# Minibinder mutations at an annexin interface

The target was an annexin from Pentapetalae.

Target sequence: MATLIALDHPSPVGDAEALRKACQGWGTDEKAIISIIGHRNAVQRKLIRQAYEEIYHEDLVKRLESELSGDFEKAVNRWILDPADRDAVMANVAIKETIPDYRVIIEISCIRSPEELLAVKRAYQNRYKYNGDEINEALADSEADILHNVIKEKALNHEEIFRIVSTRSKAQLMATLNCFKDDHGSSITKHLVDDPADQYLLALRTAIRCINDPQKYYEKVMRNALNKAGTNEDALTRVIVTRAEKDLNEIKELYYKRNSVSLDHDVANETSGDYKEFLLTLLGKED

Starting binder: EEEEEEEIEVANIYRLRFVVLLARAKSKKSFELAIQFFERFLEGNLTEEEMEELFEKTLKEIEKN

All structures and binding outcomes here were predicted computationally, not measured.

## Helix 2 and its flanking loops

The first variant combined R24Y, K28Y, I35V and N45D, and predicted affinity increased over the starting design. On binder helix 1, Arg24 had made no stable contact, whereas Tyr24 lay against target Phe162, a plausible aromatic pairing. On helix 2, Lys28 had rested on target Tyr200, and Tyr28 met target Ile99 instead. The smaller Val35 kept the isoleucine's contacts with target Ile95 and Pro100 and added Ile105. Binder loop position 45 remained without a partner. The binder shifted, and its Arg15 gained a hydrogen bond to the backbone of target Cys110. The added nonpolar contacts may have helped, but no mutation was tested alone. All four were kept, making this the incumbent, or best design so far.

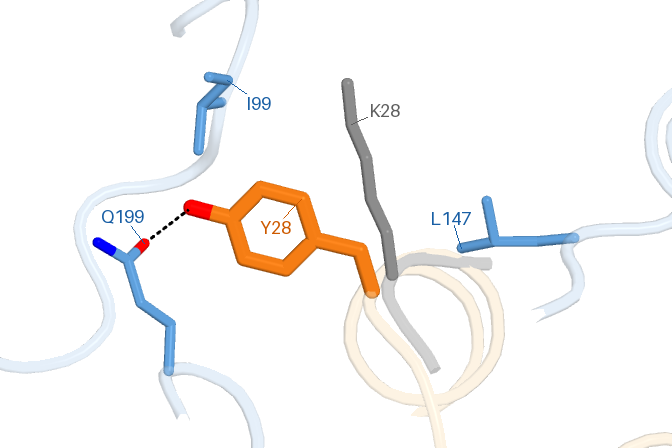
K28Y near target Ile99, Leu147 and Gln199, with the old binder laid onto the new pose, the old side chain in gray, the new one in orange and target residues in blue. The close-ups each come from a single predicted structure, whose polar contacts are dashed; a bond that most other predictions lack is treated as absent in the text.

Adding G44F, K57E and E63L gave a predicted gain. In the loop after helix 2, Gly44 had formed a backbone hydrogen bond with target Gln125, and Phe44 formed one with target Lys121. Positions 57 and 63, on binder helix 3, had no lasting contact before or after. As the binder resettled, its Ala11, Tyr14 and Phe18 reached target Pro114, Leu117 and Ile106, respectively. Binder Tyr28 left target Ile99, and the salt bridges from binder Glu4 and Glu39 to target Arg122 and Lys96 broke. Closer nonpolar packing along helix 1 may have outweighed those losses. All three mutations joined the incumbent.

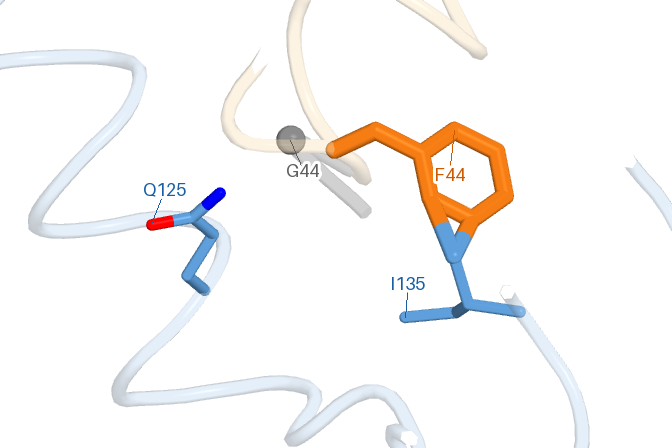
G44F near target Gln125 and Ile135, with the old binder superimposed on the new pose.

E32Q, on helix 2, was predicted to be harmless, with about the same result as the incumbent. Binder Glu32 had no consistent partner, and Gln32 only grazed target Thr98 and Pro100 in a shifted pose. The charge at this peripheral position seemed to matter little, and the mutation was not kept.

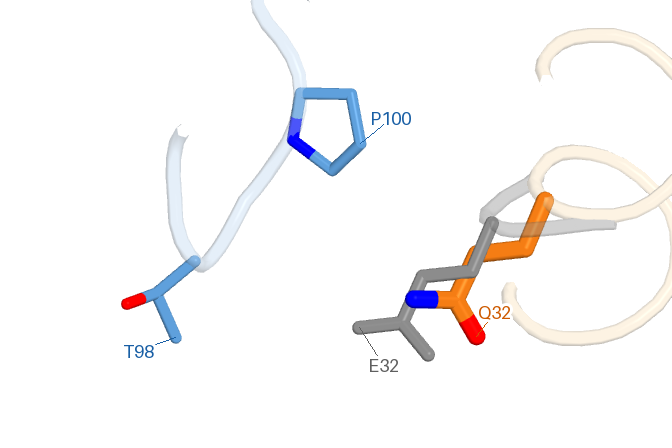
E32Q beside target Thr98 and Pro100.

## The target surface from Pro114 to Tyr130

A11I, E39D and E61F together produced a large predicted loss. In the incumbent, Ala11 sat against target Pro114, Glu39 leaned on target Ile95, and Glu61 on helix 3 had no regular contact. The variant could not be placed reliably, so its contacts were unknown. Isoleucine may have crowded helix 1 against the target, or the shorter aspartate, a poor helix former, may have unsettled helix 2. The incumbent stayed.

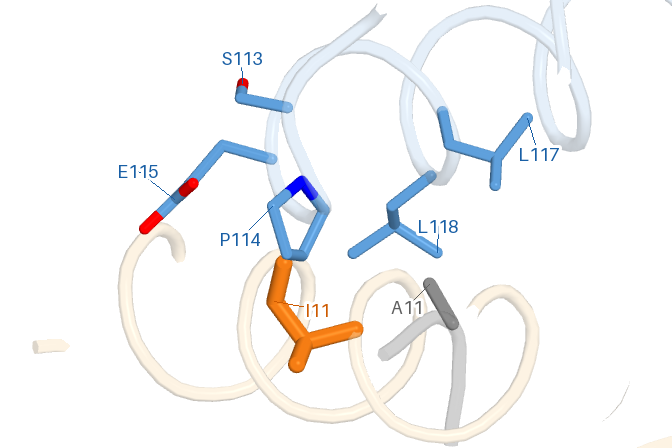
A11I among target Ser113, Pro114, Glu115, Leu117 and Leu118, with the variant laid onto the earlier design's pose.

The single mutation E43A was strongly disfavored by the calculation. At the end of helix 2, Glu43 had made a backbone hydrogen bond with target Gln125, while Ala43 lay against target Tyr130. The binder moved, and on helix 1 its Ala11 lost target Pro114 and its Arg15 lost both target Pro114 and Leu117. The glutamate may therefore have helped set the position of the whole binder, although a backbone bond alone did not explain why its side chain mattered. Glu43 was retained.

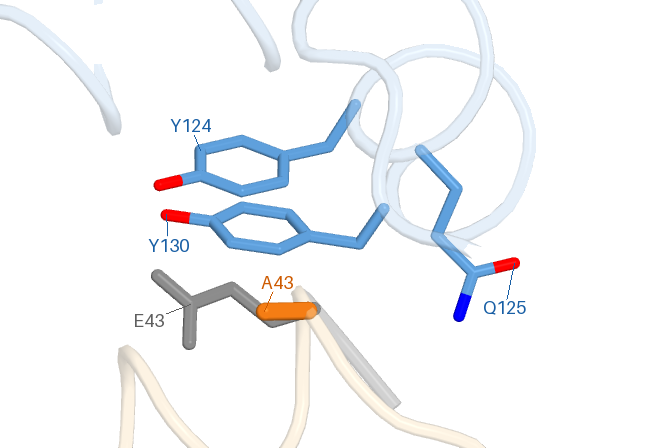
E43A with target Tyr124, Gln125 and Tyr130.

## Helix 3 and the edge near target Tyr200

With E4Y, A25L, Y28K and E57K, predicted affinity decreased. Binder Glu4 had brushed target Leu118, and Tyr4 found no stable partner. Binder loop position 25 traded a marginal contact with target Tyr200 for one with Ala203. Tyr28, which in the incumbent rested on target Gln199, gave way to a lysine with no lasting contact. On helix 3, the previously unengaged position 57 now formed a salt bridge from lysine to target Asp145. That pairing came with a different binding orientation, a reminder that a new salt bridge need not mean a better complex. None of the four was kept.

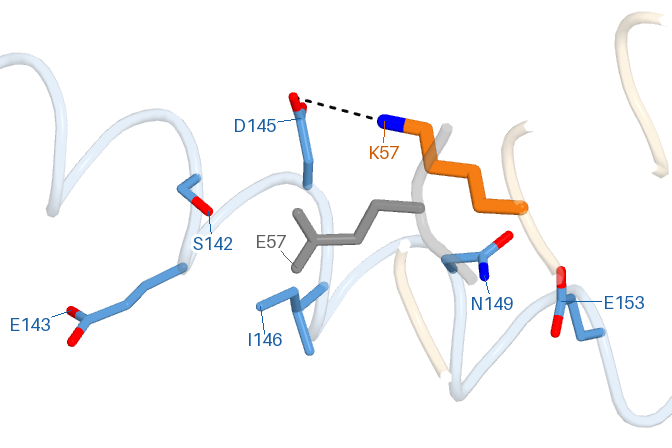
E57K near target Ser142, Glu143, Asp145, Ile146, Asn149 and Glu153.

The combination of Y14H, R17V and F31L was predicted to be harmful. On helix 1, Tyr14 had hydrogen-bonded to target Ser109 and lain against both that serine and target Leu117. The shorter His14 held neither, and binder position 17 stayed out of contact. On helix 2, Phe31 had touched target Tyr102 and Ala203, whereas Leu31 touched target Tyr102 and Gln199. The binder shifted, bringing its Ala25 onto target Tyr200 and taking its Arg15 off target Leu117. Shrinking two aromatic interface residues was a plausible cause, though their effects could not be separated. The incumbent was unchanged.

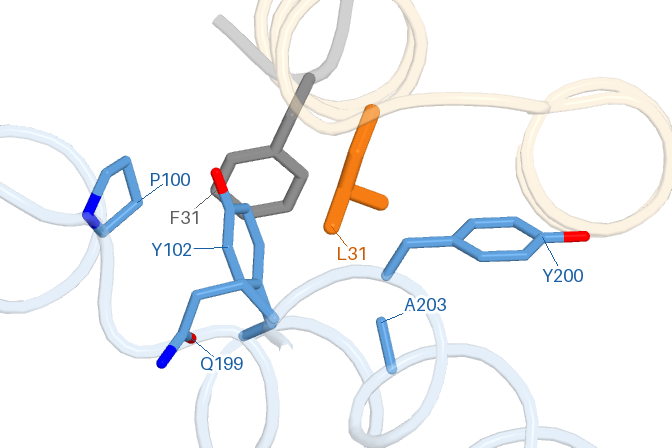
F31L among target Pro100, Tyr102, Gln199, Tyr200 and Ala203.

E52R, a charge reversal on helix 3, brought a predicted loss. Neither the glutamate nor the arginine held a stable contact with the target, yet the binder adopted a different orientation. The contacts did not explain the result, and the mutation was dropped.

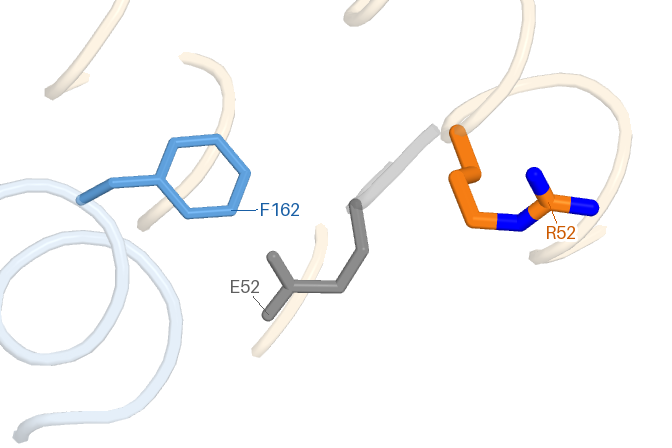
E52R shown with target Phe162.

## The nonpolar face of helix 2

Predicted affinity decreased sharply with F41L alone. Binder Phe41 had lain across target Leu117 and Lys121 and made a backbone hydrogen bond with that lysine. With leucine, no dependable binding arrangement emerged. Since leucine is also hydrophobic, the site probably needed the size or flat shape of the ring, which can cover both a leucine and the hydrocarbon stem of a lysine. The incumbent kept Phe41.

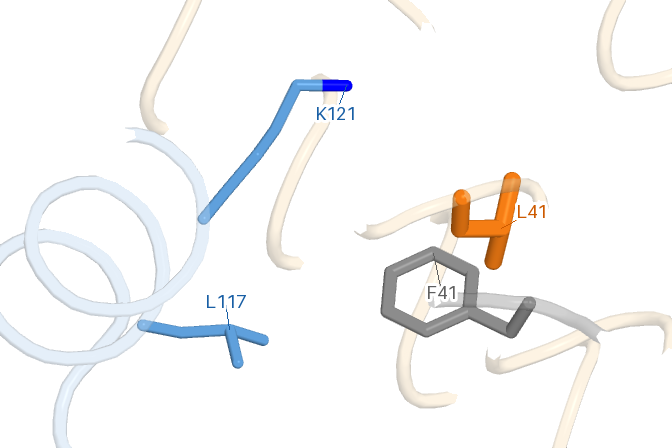
F41L beside target Leu117 and Lys121.

The next variant carried V19M, K26W and F38Y, and the calculation strongly disfavored it. In the incumbent, Val19 on helix 1 met target Ile211, loop residue Lys26 met target Tyr200, and Phe38 sat among target Ala91, Ile95, Ile105 and Ile108. The variant's placement was too uncertain to assign contacts. A tyrosine hydroxyl would probably be costly to bury in that nonpolar pocket, but the bulkier methionine or tryptophan could also have interfered. All three were discarded.

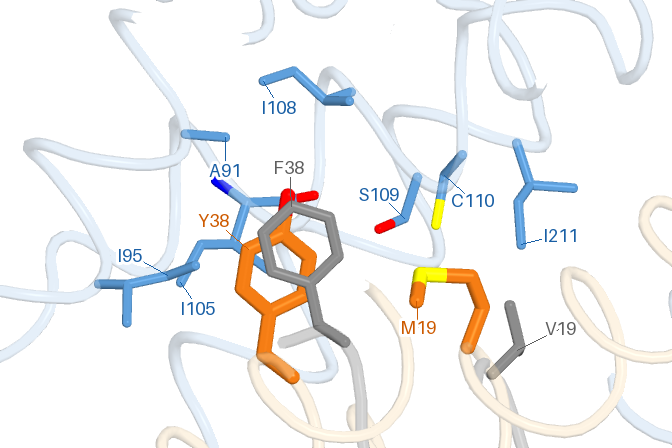
F38Y and V19M with target Ala91, Ile95, Ile105, Ile108, Ser109, Cys110 and Ile211, the variant overlaid on the earlier design's pose.

Y28P on its own was predicted to be helpful. Binder Tyr28 had rested on target Gln199, and Pro28 settled against target Tyr200. Elsewhere, binder Arg15 gained contact with target Ser109 and Cys110 and lost Leu117. Proline disrupts the middle of a helix but is often well suited to the first turn, where this position lay, and its ring fits well against aromatic side chains. The starting lysine had also reached target Tyr200, so proline's shape or rigidity may have mattered more than the choice of partner. This variant became the incumbent.

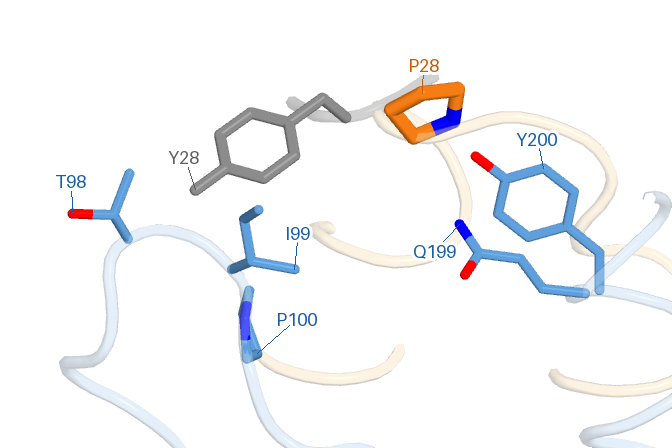
Y28P near target Thr98, Ile99, Pro100, Gln199 and Tyr200.

## Helices 1 and 2 around target Ser109 and Leu117

F18K, E32D and F38L led to a large predicted loss. Binder Phe18 had covered target Ile105, Ile106 and Ser109. Lys18 left that largely nonpolar patch, forming a salt bridge with target Glu159 and lying along target Phe162. Binder Leu38 kept target Ile95 and Ile105 but lacked the phenylalanine's contacts with target Ala91 and Ile108. Binder position 32 stayed marginal, skimming target Pro100 instead of Tyr102.

Helix 1 also changed partners as the binder moved. Its Glu9 engaged target Leu118 and Lys121, and its Ile13 reached target Pro114, while its Glu7 lost target Leu118 and Arg122 and its Ile8 lost target Pro114. Removing two rings from the hydrophobic center probably cost more than the new salt bridges returned, and the incumbent stood.

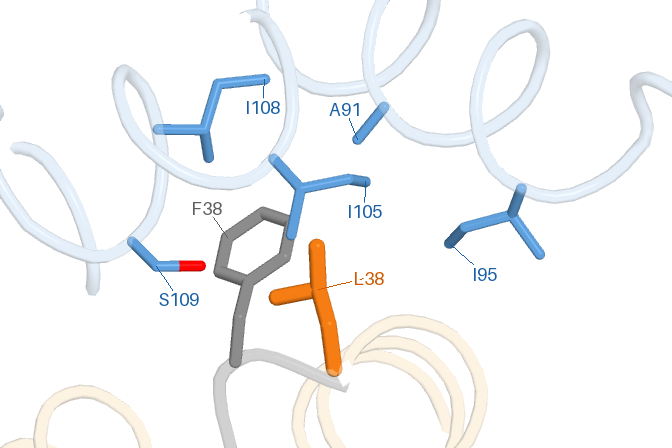
F38L among target Ala91, Ile95, Ile105, Ile108 and Ser109.

A11V, R15K and S27T were together favored by the calculation. Binder Ala11 had touched target Pro114 and Leu117, and in a shifted pose Val11 also reached target Leu118. Binder Arg15 had lain against target Ser109, Cys110 and Pro114 and hydrogen-bonded to the backbone of target Arg112. Lys15 bonded to the backbones of both target Ser109 and Arg112 while resting on Pro114 and Leu117. In the binder loop, Thr27 gave up the serine's faint contact with target Tyr200.

Valine may have filled spare nonpolar space, and lysine's amino group suits backbone carbonyls, but neither was isolated. The fit of valine also suggested that side-chain branching alone did not explain the earlier result with A11I. All three mutations entered the incumbent.

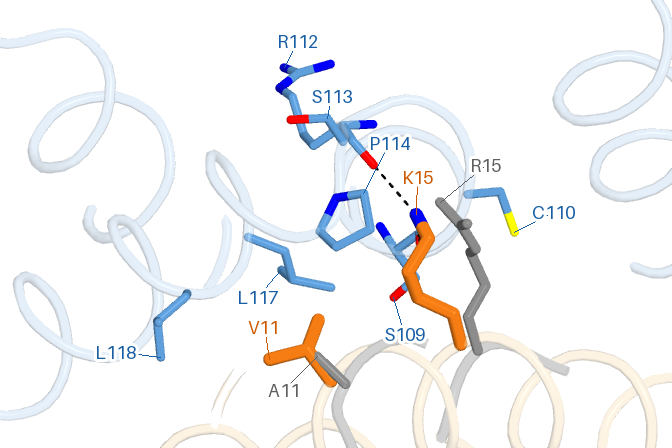
R15K and A11V with target Ser109, Cys110, Arg112, Ser113, Pro114, Leu117 and Leu118.

A variant with I8R, F38L and F41E was predicted to be very harmful. In the incumbent, Ile8 on helix 1 contacted target Pro114, Glu115 and Leu118, Phe38 filled the pocket around target Ile105, and Phe41 covered target Leu117 and Lys121. No trustworthy complex was obtained for the variant. Two nonpolar contact residues had become charged and another had shrunk, which probably outweighed any attraction between the new glutamate and target Lys121. Nothing was carried forward.

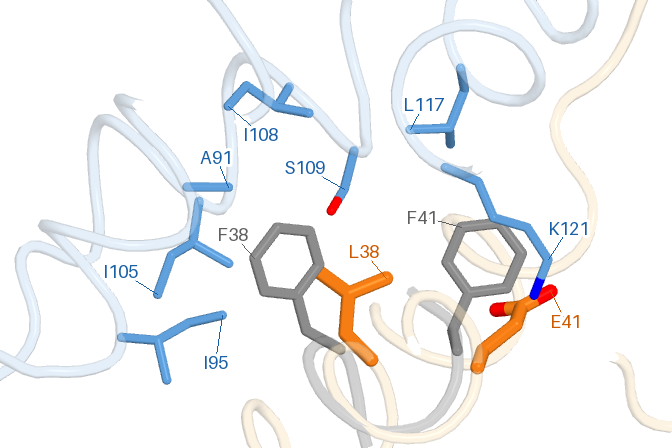
F38L and F41E with target Ala91, Ile95, Ile105, Ile108, Ser109, Leu117 and Lys121, the variant superimposed on the earlier design's pose.

## The rim near target Tyr124, Ile135 and Leu139

Introducing L16D, L42I and E50I decreased predicted affinity. On helix 1, Leu16 had only grazed target Leu173, and Asp16 was similarly loose against target Arg168, Ser169 and Lys170. Binder Ile42 kept the leucine's contacts with target Lys121 and Tyr124 and added Val120, but lost the backbone hydrogen bond with target Gln125. On helix 3, Ile50 gave up the glutamate's contact with target Leu139, which binder Phe44 picked up. Binder Val35 and Phe38 lost target Pro100 and Ile108, respectively, suggesting that helix 2 sat less snugly. The incumbent remained in place.

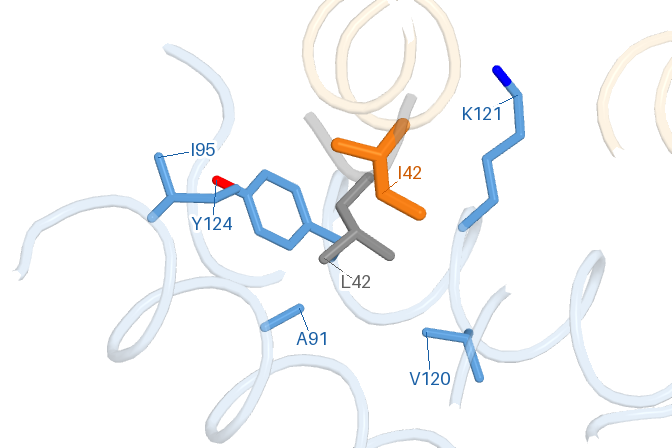
L42I with target Ala91, Ile95, Val120, Lys121 and Tyr124.

For E39D, F44K and E50R, the outcome was a large predicted loss. In the incumbent, Glu39 rested on target Ile95 and Glu50 on target Leu139, while Phe44 lay against target Ile135 and made a backbone hydrogen bond with target Lys121. The variant's position could not be established. It had lost an aromatic contact residue and added positive charge near target Lys121, either of which may have hurt. E39D had now appeared in two strongly disfavored variants, although never alone. These mutations were not kept.

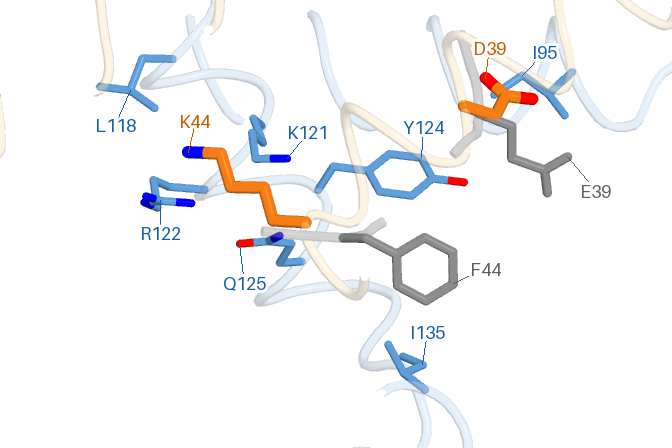
F44K and E39D with target Ile95, Leu118, Lys121, Arg122, Tyr124, Gln125 and Ile135, the variant laid onto the earlier design's pose.

## The whole interface

The best design overall was the incumbent formed by adding A11V, R15K and S27T. Relative to the start, it carried A11V, R15K, R24Y, S27T, K28P, I35V, G44F, N45D, K57E and E63L. It showed a large predicted gain, and its interface was modelled with confidence.

Final binder: EEEEEEEIEVVNIYKLRFVVLLAYAKTPKSFELAVQFFERFLEFDLTEEEMEELFEETLKEILKN

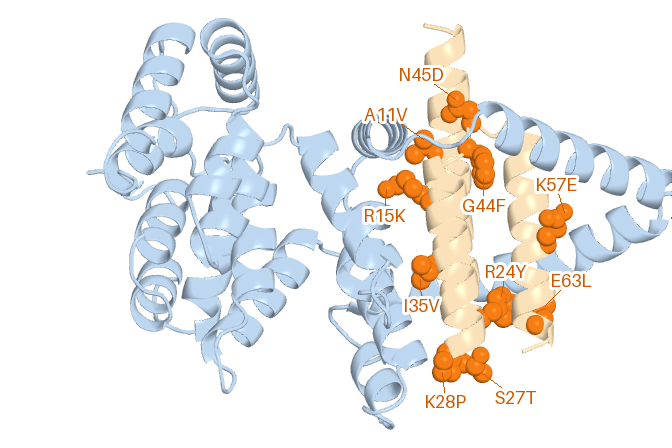
The whole final complex, with the target in pale blue, the binder in pale orange and the side chains that differ from the start as orange spheres.

The predictions favored two binder helices presenting a broad nonpolar face with aromatic rings at its center. The clearest case was Phe41, over target Leu117 and Lys121, where even leucine was strongly disfavored. Variants with several mutations also supported keeping Phe38 in the pocket of target Ala91, Ile95, Ile105 and Ile108, Phe18 on target Ile105 and Ile106, Tyr14 at target Ser109, and Phe31 against target Tyr102. Aliphatic residues surrounded these rings: binder Ile8 and Val11 near target Pro114 and Leu118, and binder Val35 and Leu42 along helix 2. Proline was favored over tyrosine at binder position 28.

Polar contacts bordered this face in the favored design. Binder Lys15 bonded to the target backbone at Ser109 and Arg112, binder Glu7 and Asp45 formed salt bridges with target Arg122 and Lys121, respectively, and binder residues 41 to 44 made backbone hydrogen bonds with target Lys121 and Gln125.

The predictions argued against shrinking the central rings or making them more polar, and against alanine in place of binder Glu43. With less certainty, they disfavored aspartate at binder position 39. They also warned against turning the glutamates of helix 3 into lysine or arginine, since every variant that did so gave a predicted loss, even when the residue had no stable contact with the target.